# Mutations in a minibinder directed at a Lactobacillus PAS domain

The starting design was a 92-residue minibinder modelled against a PAS domain-containing protein from Lactobacillus delbrueckii. Its first strand lay between two target strands, hydrogen bonding to both backbones, while its second helix rested on the adjoining surface. All structures and binding effects described here were computed, not measured.

Target sequence: MDTKEAIYVNKGLLELFGCELSSEFYDYYGQSLLNLISPGDQARVKEEFTDFVESAVDEERFRGDCQILTADARTLRVFCDMKYSVNQRYGALVYISFVLN

Starting binder: SSIAEVIAEPIDKYYDGYFLHFPVSEPKKNVNPDEQTKIVLLSFLKEENIDLFKDLYRNGDSETRSVVESVLKEHFSDESGEEYEEFLNKIR

Co-folded model of the target and the binder:
Amino acid sequence: MDTKEAIYVNKGLLELFGCELSSEFYDYYGQSLLNLISPGDQARVKEEFTDFVESAVDEERFRGDCQILTADARTLRVFCDMKYSVNQRYGALVYISFVLN
Amino acid sequence: SSIAEVIAEPIDKYYDGYFLHFPVSEPKKNVNPDEQTKIVLLSFLKEENIDLFKDLYRNGDSETRSVVESVLKEHFSDESGEEYEEFLNKIR
């Protein structure tokens, strides 16, 4: 289910995770976007994300707090801002923004 | 260079920081890179930030302007085309 590729990743996010190319970033999280999250936070973040996606309406927002684990092995505390967006052509998307804490 | 690469710098200008767009439902059809670009621009159009679209339209090449027009037509789907033309005139 979570093996999908992000349809857009900005340059700042690639650099934050220690990646030069979007393909490196996609390879890093591989099977699940949860691989961006430090192991100690993954279960909680998975539950928060699942709850948000299953109940959100168009334009609904959520802010979480977690630690991320970068491809170059740094652990960073961030706020994870999400916006649920319904696209007529695609379906449901989530805009995910990280804010360093 | 692809249209996705051409829009990246303007997007970073008006939407700085660390972000991604992630699909959480099945797409209706196969979505190629050009369609992914349109989906991203549609998402930003819903944010009501006209300045990104002014930059793309005024400073982009003909391919970039064509993509912007396609996104606007999809977003302003009224039969008369009046909302589409009004917005286009603002960014031209």

Binder residues Y18 to V24 formed the centre of the interface, meeting largely hydrophobic side chains. Around them, binder E35, K46, E47 and E74 made salt bridges to the target. Each mutant was built on, and compared with, the best design so far, called the template.

## P to I at position 23 and V to A at position 24

The I23/A24 mutant was predicted to bind far less avidly than the template. In the binder strand, P23 had touched target K4, I7 and Y90, whereas isoleucine met I7 and L93. In the following loop, alanine kept the backbone bond to target A92 but no longer reached F49, L93 or V94. Either change in packing could have been responsible, and neither mutation was kept.

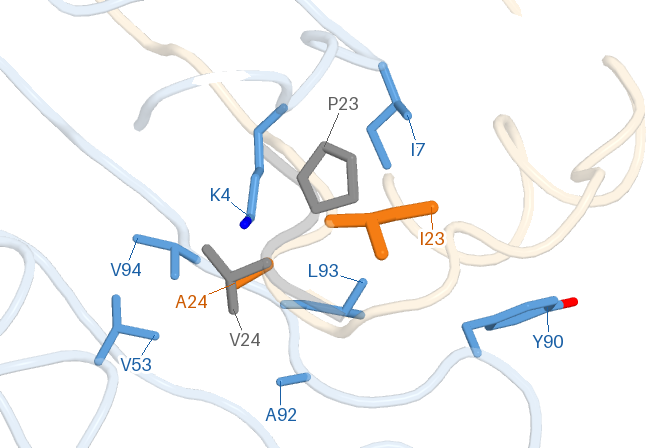
P to I at 23 and V to A at 24 near target I7, V53 and Y90, with old side chains gray, new ones orange and target residues blue. Only one of the repeated predictions is pictured each time, with dashes for its possible hydrogen bonds; the discussion ignores those that don't recur across predictions.

## F to Y at position 19 and Q to Y at position 36

The binder bearing both tyrosines was expected to engage the target far less tightly than the template. Its strand residue F19 had rested against target Y8, N10, Y95 and S97, and its helical Q36 against I7. The mutant could not be placed reliably, so its contacts offered no explanation.

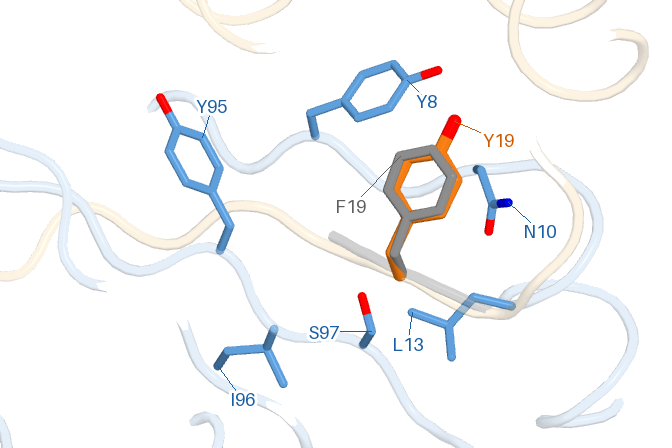
F to Y at 19, with target Y8, N10, Y95 and S97.

## Y to D at position 18 and F to M at position 19

Per the model, binding after these mutations moved sharply downward relative to the template. Binder Y18, in the loop before the strand, had covered target G12, L13, L16, F98 and L100. No dependable bound arrangement emerged for the mutant. A carboxylate would plausibly suit that nonpolar patch poorly, although the ring at position 19 was removed at the same time.

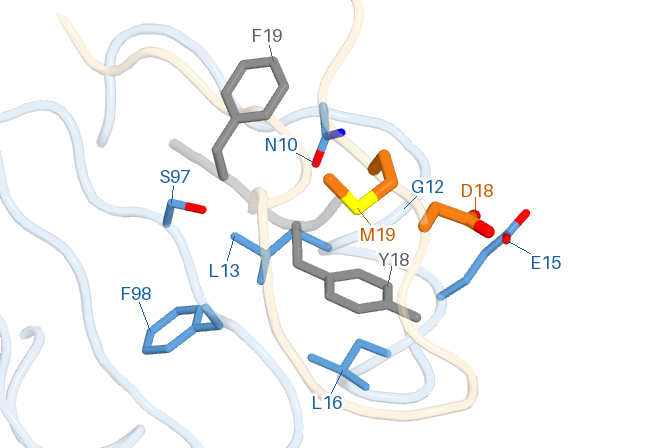
Y to D at 18 and F to M at 19, laid onto the earlier pose, with target N10, L13, L16 and F98.

## D to P at position 16 and V to I at position 31

These loop mutations, when placed in the template, favorably shifted predicted binding. Position 16 had no persistent target contact before or after, and isoleucine lay against target Y90 as valine had. Proline may have stiffened its loop, or the larger isoleucine may have fitted better, but the contacts did not settle the matter. Both mutations were carried forward.

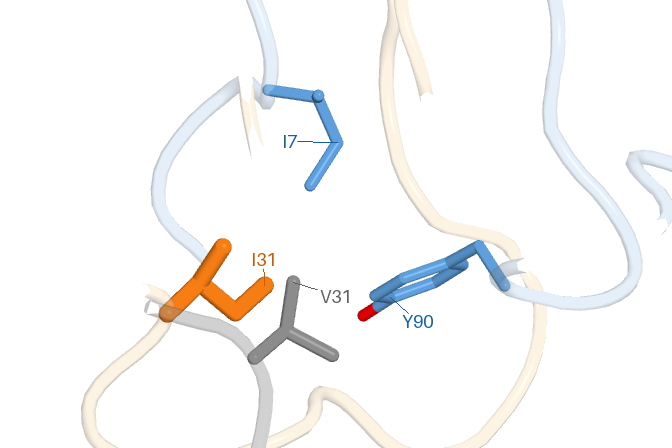
V to I at 31, beside target I7 and Y90.

## P to T at position 10 and Y to P at position 18

The T10/P18 mutant was predicted to bind more avidly than the template. Position 10, in the first helix, formed no lasting contact with either side chain. Binder P18 gave up target L100 but retained G12, L13, L16 and F98, including the backbone bond to F98. Proline may have preorganized the loop, while removing one may have eased the helix. This mutant became the template.

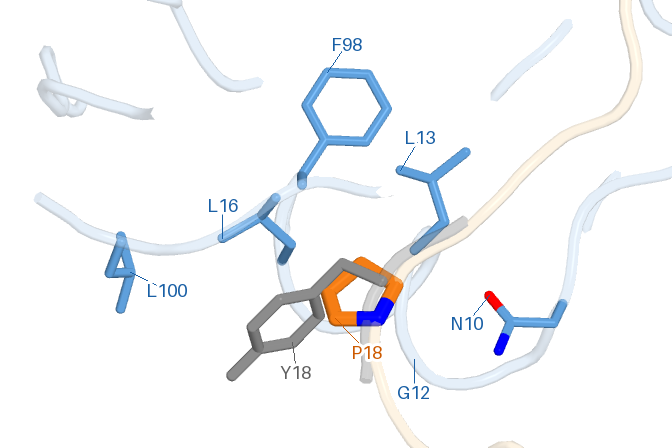
Y to P at 18, with target G12, L13, L16, F98 and L100.

## P to K at position 33 and V to G at position 40

The binder bearing K33 and G40, both in the second helix, was expected to engage the target less tightly than the template. Position 33 lacked a steady partner either way. Binder V40 had leaned on target Y8, which glycine only grazed. Lost packing and glycine's low helix propensity were plausible causes, though lysine could have contributed.

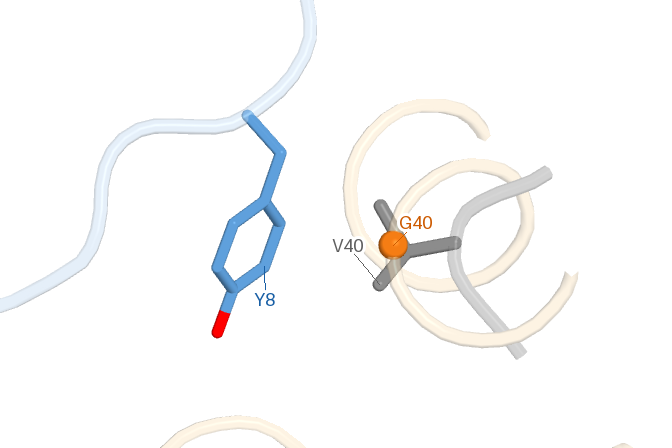
V to G at 40, opposite target Y8.

## F to M at position 19 and P to K at position 33

Modelled binding moved downward from the template after these mutations. Binder M19 preserved the backbone bonds to target N10, but of phenylalanine's four packing partners it kept only Y8. A flexible chain probably covered this surface less well than a flat ring. Binder K33 again found no stable contact, and its share of the loss was unresolved.

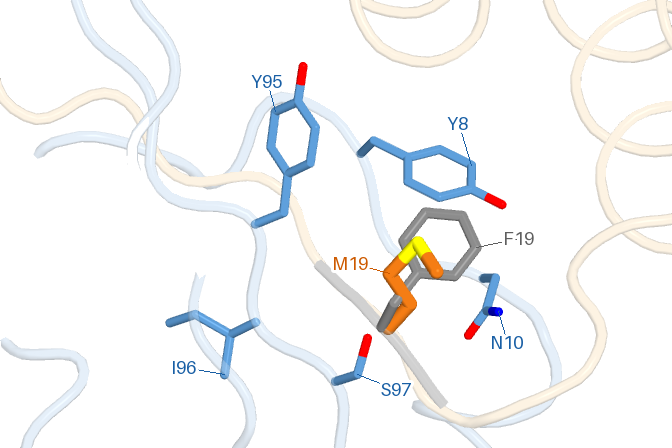
F to M at 19, with target Y8, N10, Y95 and S97.

## V to G at position 40 and V to A at position 67

Introducing G40 and A67 into the template shifted computed binding unfavorably. Glycine once more left target Y8 almost untouched, while position 67, in the fourth helix, had no regular partner on the target. A second decline with G40 suggested that valine was useful there, although glycine was never examined alone.

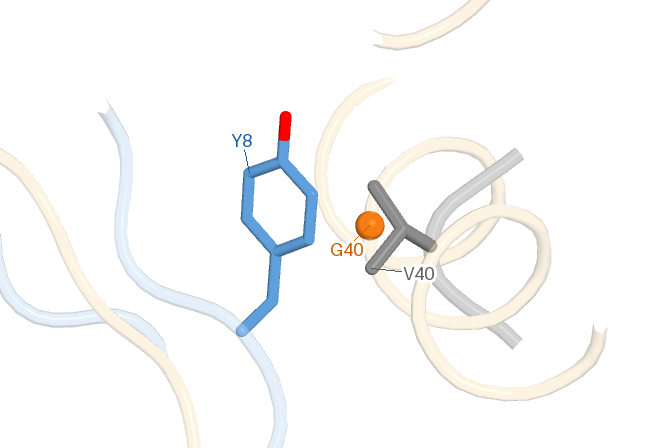
V to G at 40, shown with target Y8.

## E to F at position 35 and V to E at position 40

The F35/E40 mutant was predicted to bind far less avidly than the template. In the second helix, binder E35 had formed a salt bridge with target R89, and phenylalanine supplied no consistent contact in its place. Binder E40 still met target Y8, but now set a charge against the ring. Losing an ion pair and partly burying a carboxylate could both have been costly.

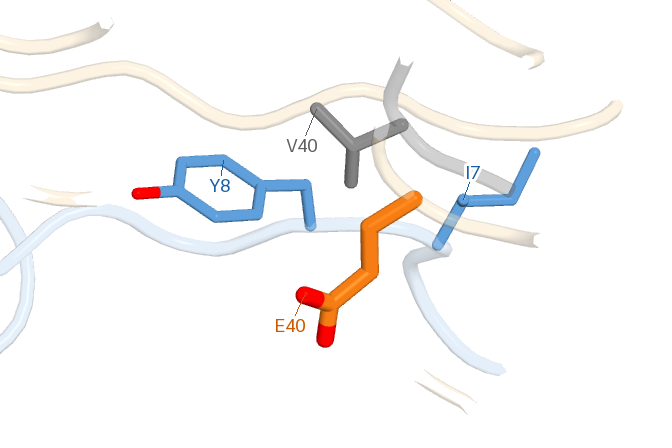
V to E at 40 near target I7 and Y8, with the old binder laid onto the new pose.

## F to M at position 22 and T to S at position 37

The binder bearing M22 and S37 was expected to engage the target about as tightly as the template. In the strand, methionine maintained packing with target L33 and F49 and the backbone bond to V94, exchanging K4 for I96. This hydrophobic site apparently did not require a ring. Neither residue at helical position 37 touched the target steadily, and the template was retained.

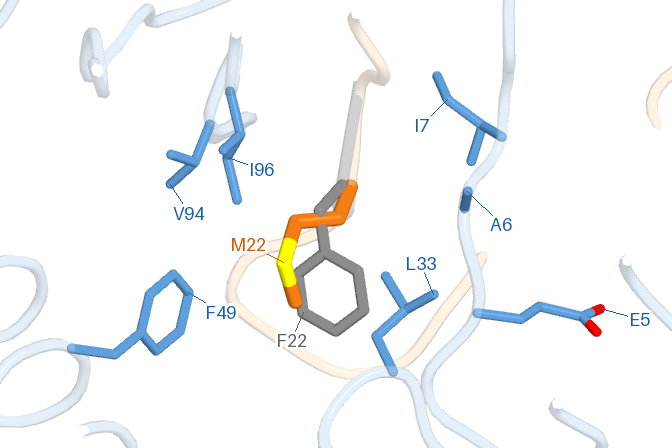
F to M at 22, among target L33, F49, V94 and I96.

## P to G at position 23 and I to L at position 39

Per the model, binding after these mutations fell far below that of the template. Binder P23 had fitted against target K4, E5, I7 and Y90, whereas glycine made only glancing contacts and probably loosened the strand. In the second helix, L39 kept target I7 and Y90 and gained L93, but lost R89 and a backbone hydrogen bond with N87. Either mutation might have mattered.

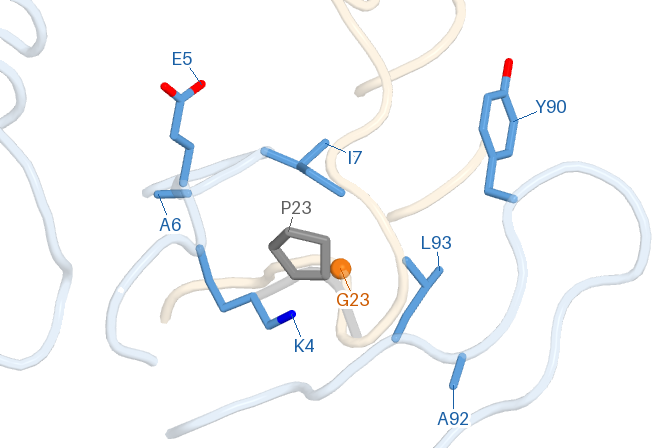
P to G at 23, with target K4, E5, I7 and Y90.

## F to M at position 22 and E to D at position 74

These mutations, when placed in the template, left predicted binding roughly where it was and were not adopted. Binder M22 held all of phenylalanine's partners and added target I96. In the fourth helix, the shorter D74 lost a backbone hydrogen bond with target Q88 but preserved the salt bridge to R89, suggesting that charge mattered more than length.

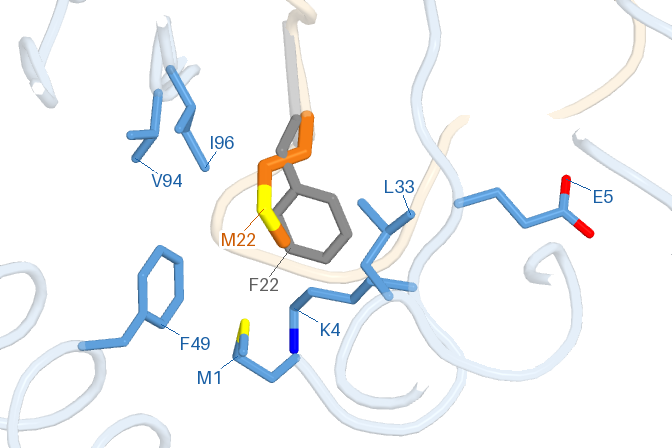
F to M at 22, with target K4, L33, F49 and I96.

## F to Y at position 19 and E to D at position 74

The Y19/D74 mutant was predicted to bind much as the template did, so the template stood. Tyrosine reproduced phenylalanine's contacts with target Y8, N10, Y95 and S97, and aspartate again paired with R89. This tolerance pointed to tyrosine at position 36 as the likelier cause of the double-tyrosine mutant's large loss, although the templates differed.

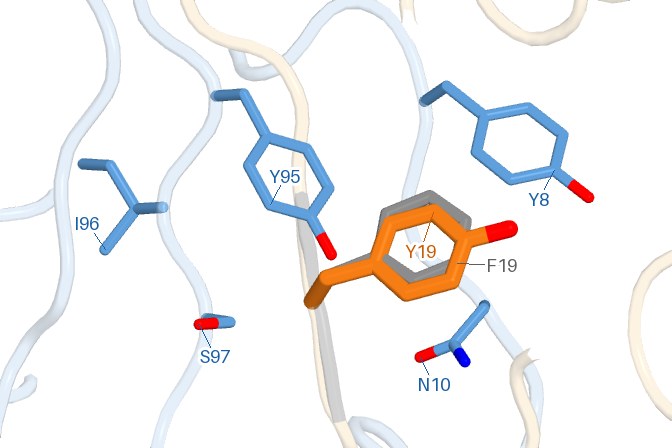
F to Y at 19, beside target Y8, N10, Y95 and S97.

## P to R at position 23 and I to L at position 39

The binder bearing R23 and L39 was expected to engage the target far less tightly than the template. Arginine made a backbone bond with target E5 and touched L93, but surrendered proline's packing. Leucine again lost target R89 and N87. A long, charged side chain seemed a poor substitute for the compact ring, though the recurring leucine remained a possible cause.

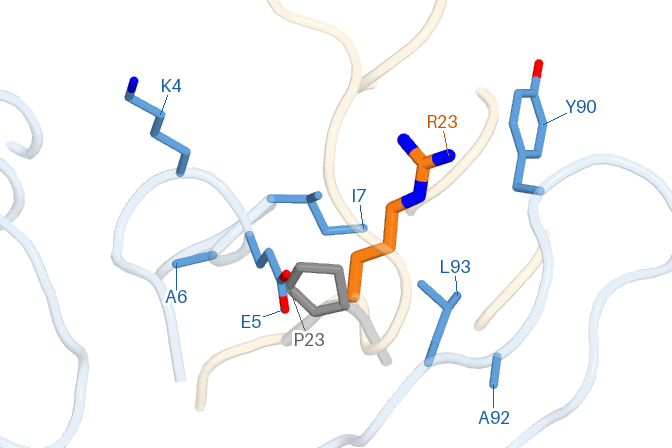
P to R at 23, with target K4, E5, I7, Y90 and L93.

## P to Y at position 18 and F to H at position 19

Relative to the template, computed binding moved downward after these mutations. The restored binder Y18 regained target L100, and H19 kept phenylalanine's partners while adding a hydrogen bond to N10. These contacts did not account for the decline. Greater loop flexibility, or the cost of burying a more polar ring, might have done so.

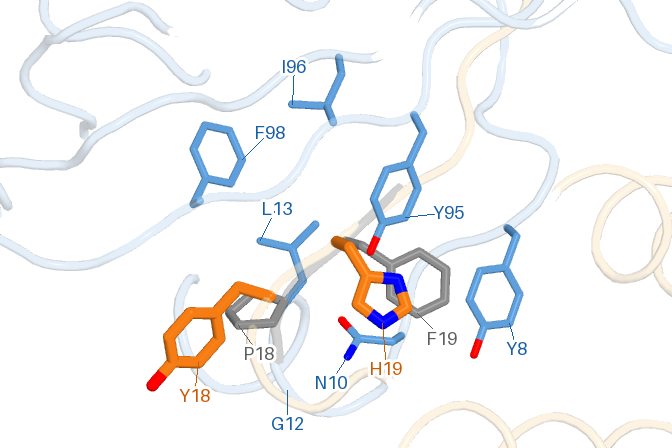
P to Y at 18 and F to H at 19, with target Y8, N10, L13 and F98.

## F to M at position 19 and P to A at position 23

Placing M19 and A23 in the template caused a large unfavorable shift in predicted binding. Methionine no longer reached target Y95 or S97, and alanine retained only I7 among proline's partners. Thinner packing at both ends of the binder strand probably explained the loss.

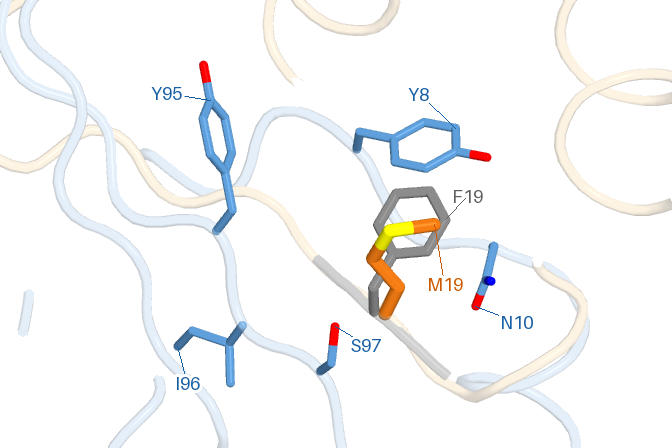
F to M at 19, near target Y8, N10, Y95 and S97.

## The resulting design

The best design carried P to T at position 10, D to P at position 16, Y to P at position 18 and V to I at position 31. It was predicted to bind far better than the starting design, and its interface was modelled with confidence. Because the mutations arrived in pairs, none could be credited individually.

Final binder: SSIAEVIAETIDKYYPGPFLHFPVSEPKKNINPDEQTKIVLLSFLKEENIDLFKDLYRNGDSETRSVVESVLKEHFSDESGEEYEEFLNKIR

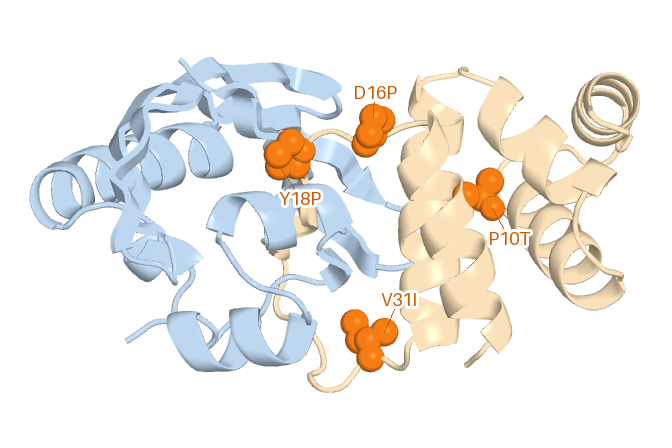
The final complex, with the target pale blue, the binder pale orange and side chains differing from the start as orange spheres.

## What the predictions favored

The predictions favored a binder whose residues 18 to 24 paired with the target's backbone and covered the neighbouring nonpolar surface. Position 19 suited phenylalanine or tyrosine against target Y8 and Y95, L20 lay among hydrophobic target residues, and position 22 accepted phenylalanine or methionine against target L33 and F49. Every mutant replacing binder P23 fared far worse, although each carried a second mutation. Prolines at positions 16 and 18 accompanied the gains, consistent with a benefit from a stiffer approach loop.

Beyond the strand, the favored design placed branched hydrophobic side chains at positions 24, 31, 39 and 40, and acids at positions 35 and 74 beside target R89, with either acid tolerated at 74. On the evidence of paired mutations, the features to avoid were a negative charge at 18 or 40, methionine or histidine at 19, smaller side chains at 24 or 40, and bulky aromatics at 35 or 36. Lysine at 33 and leucine at 39 likewise appeared only in mutants with weaker predicted binding.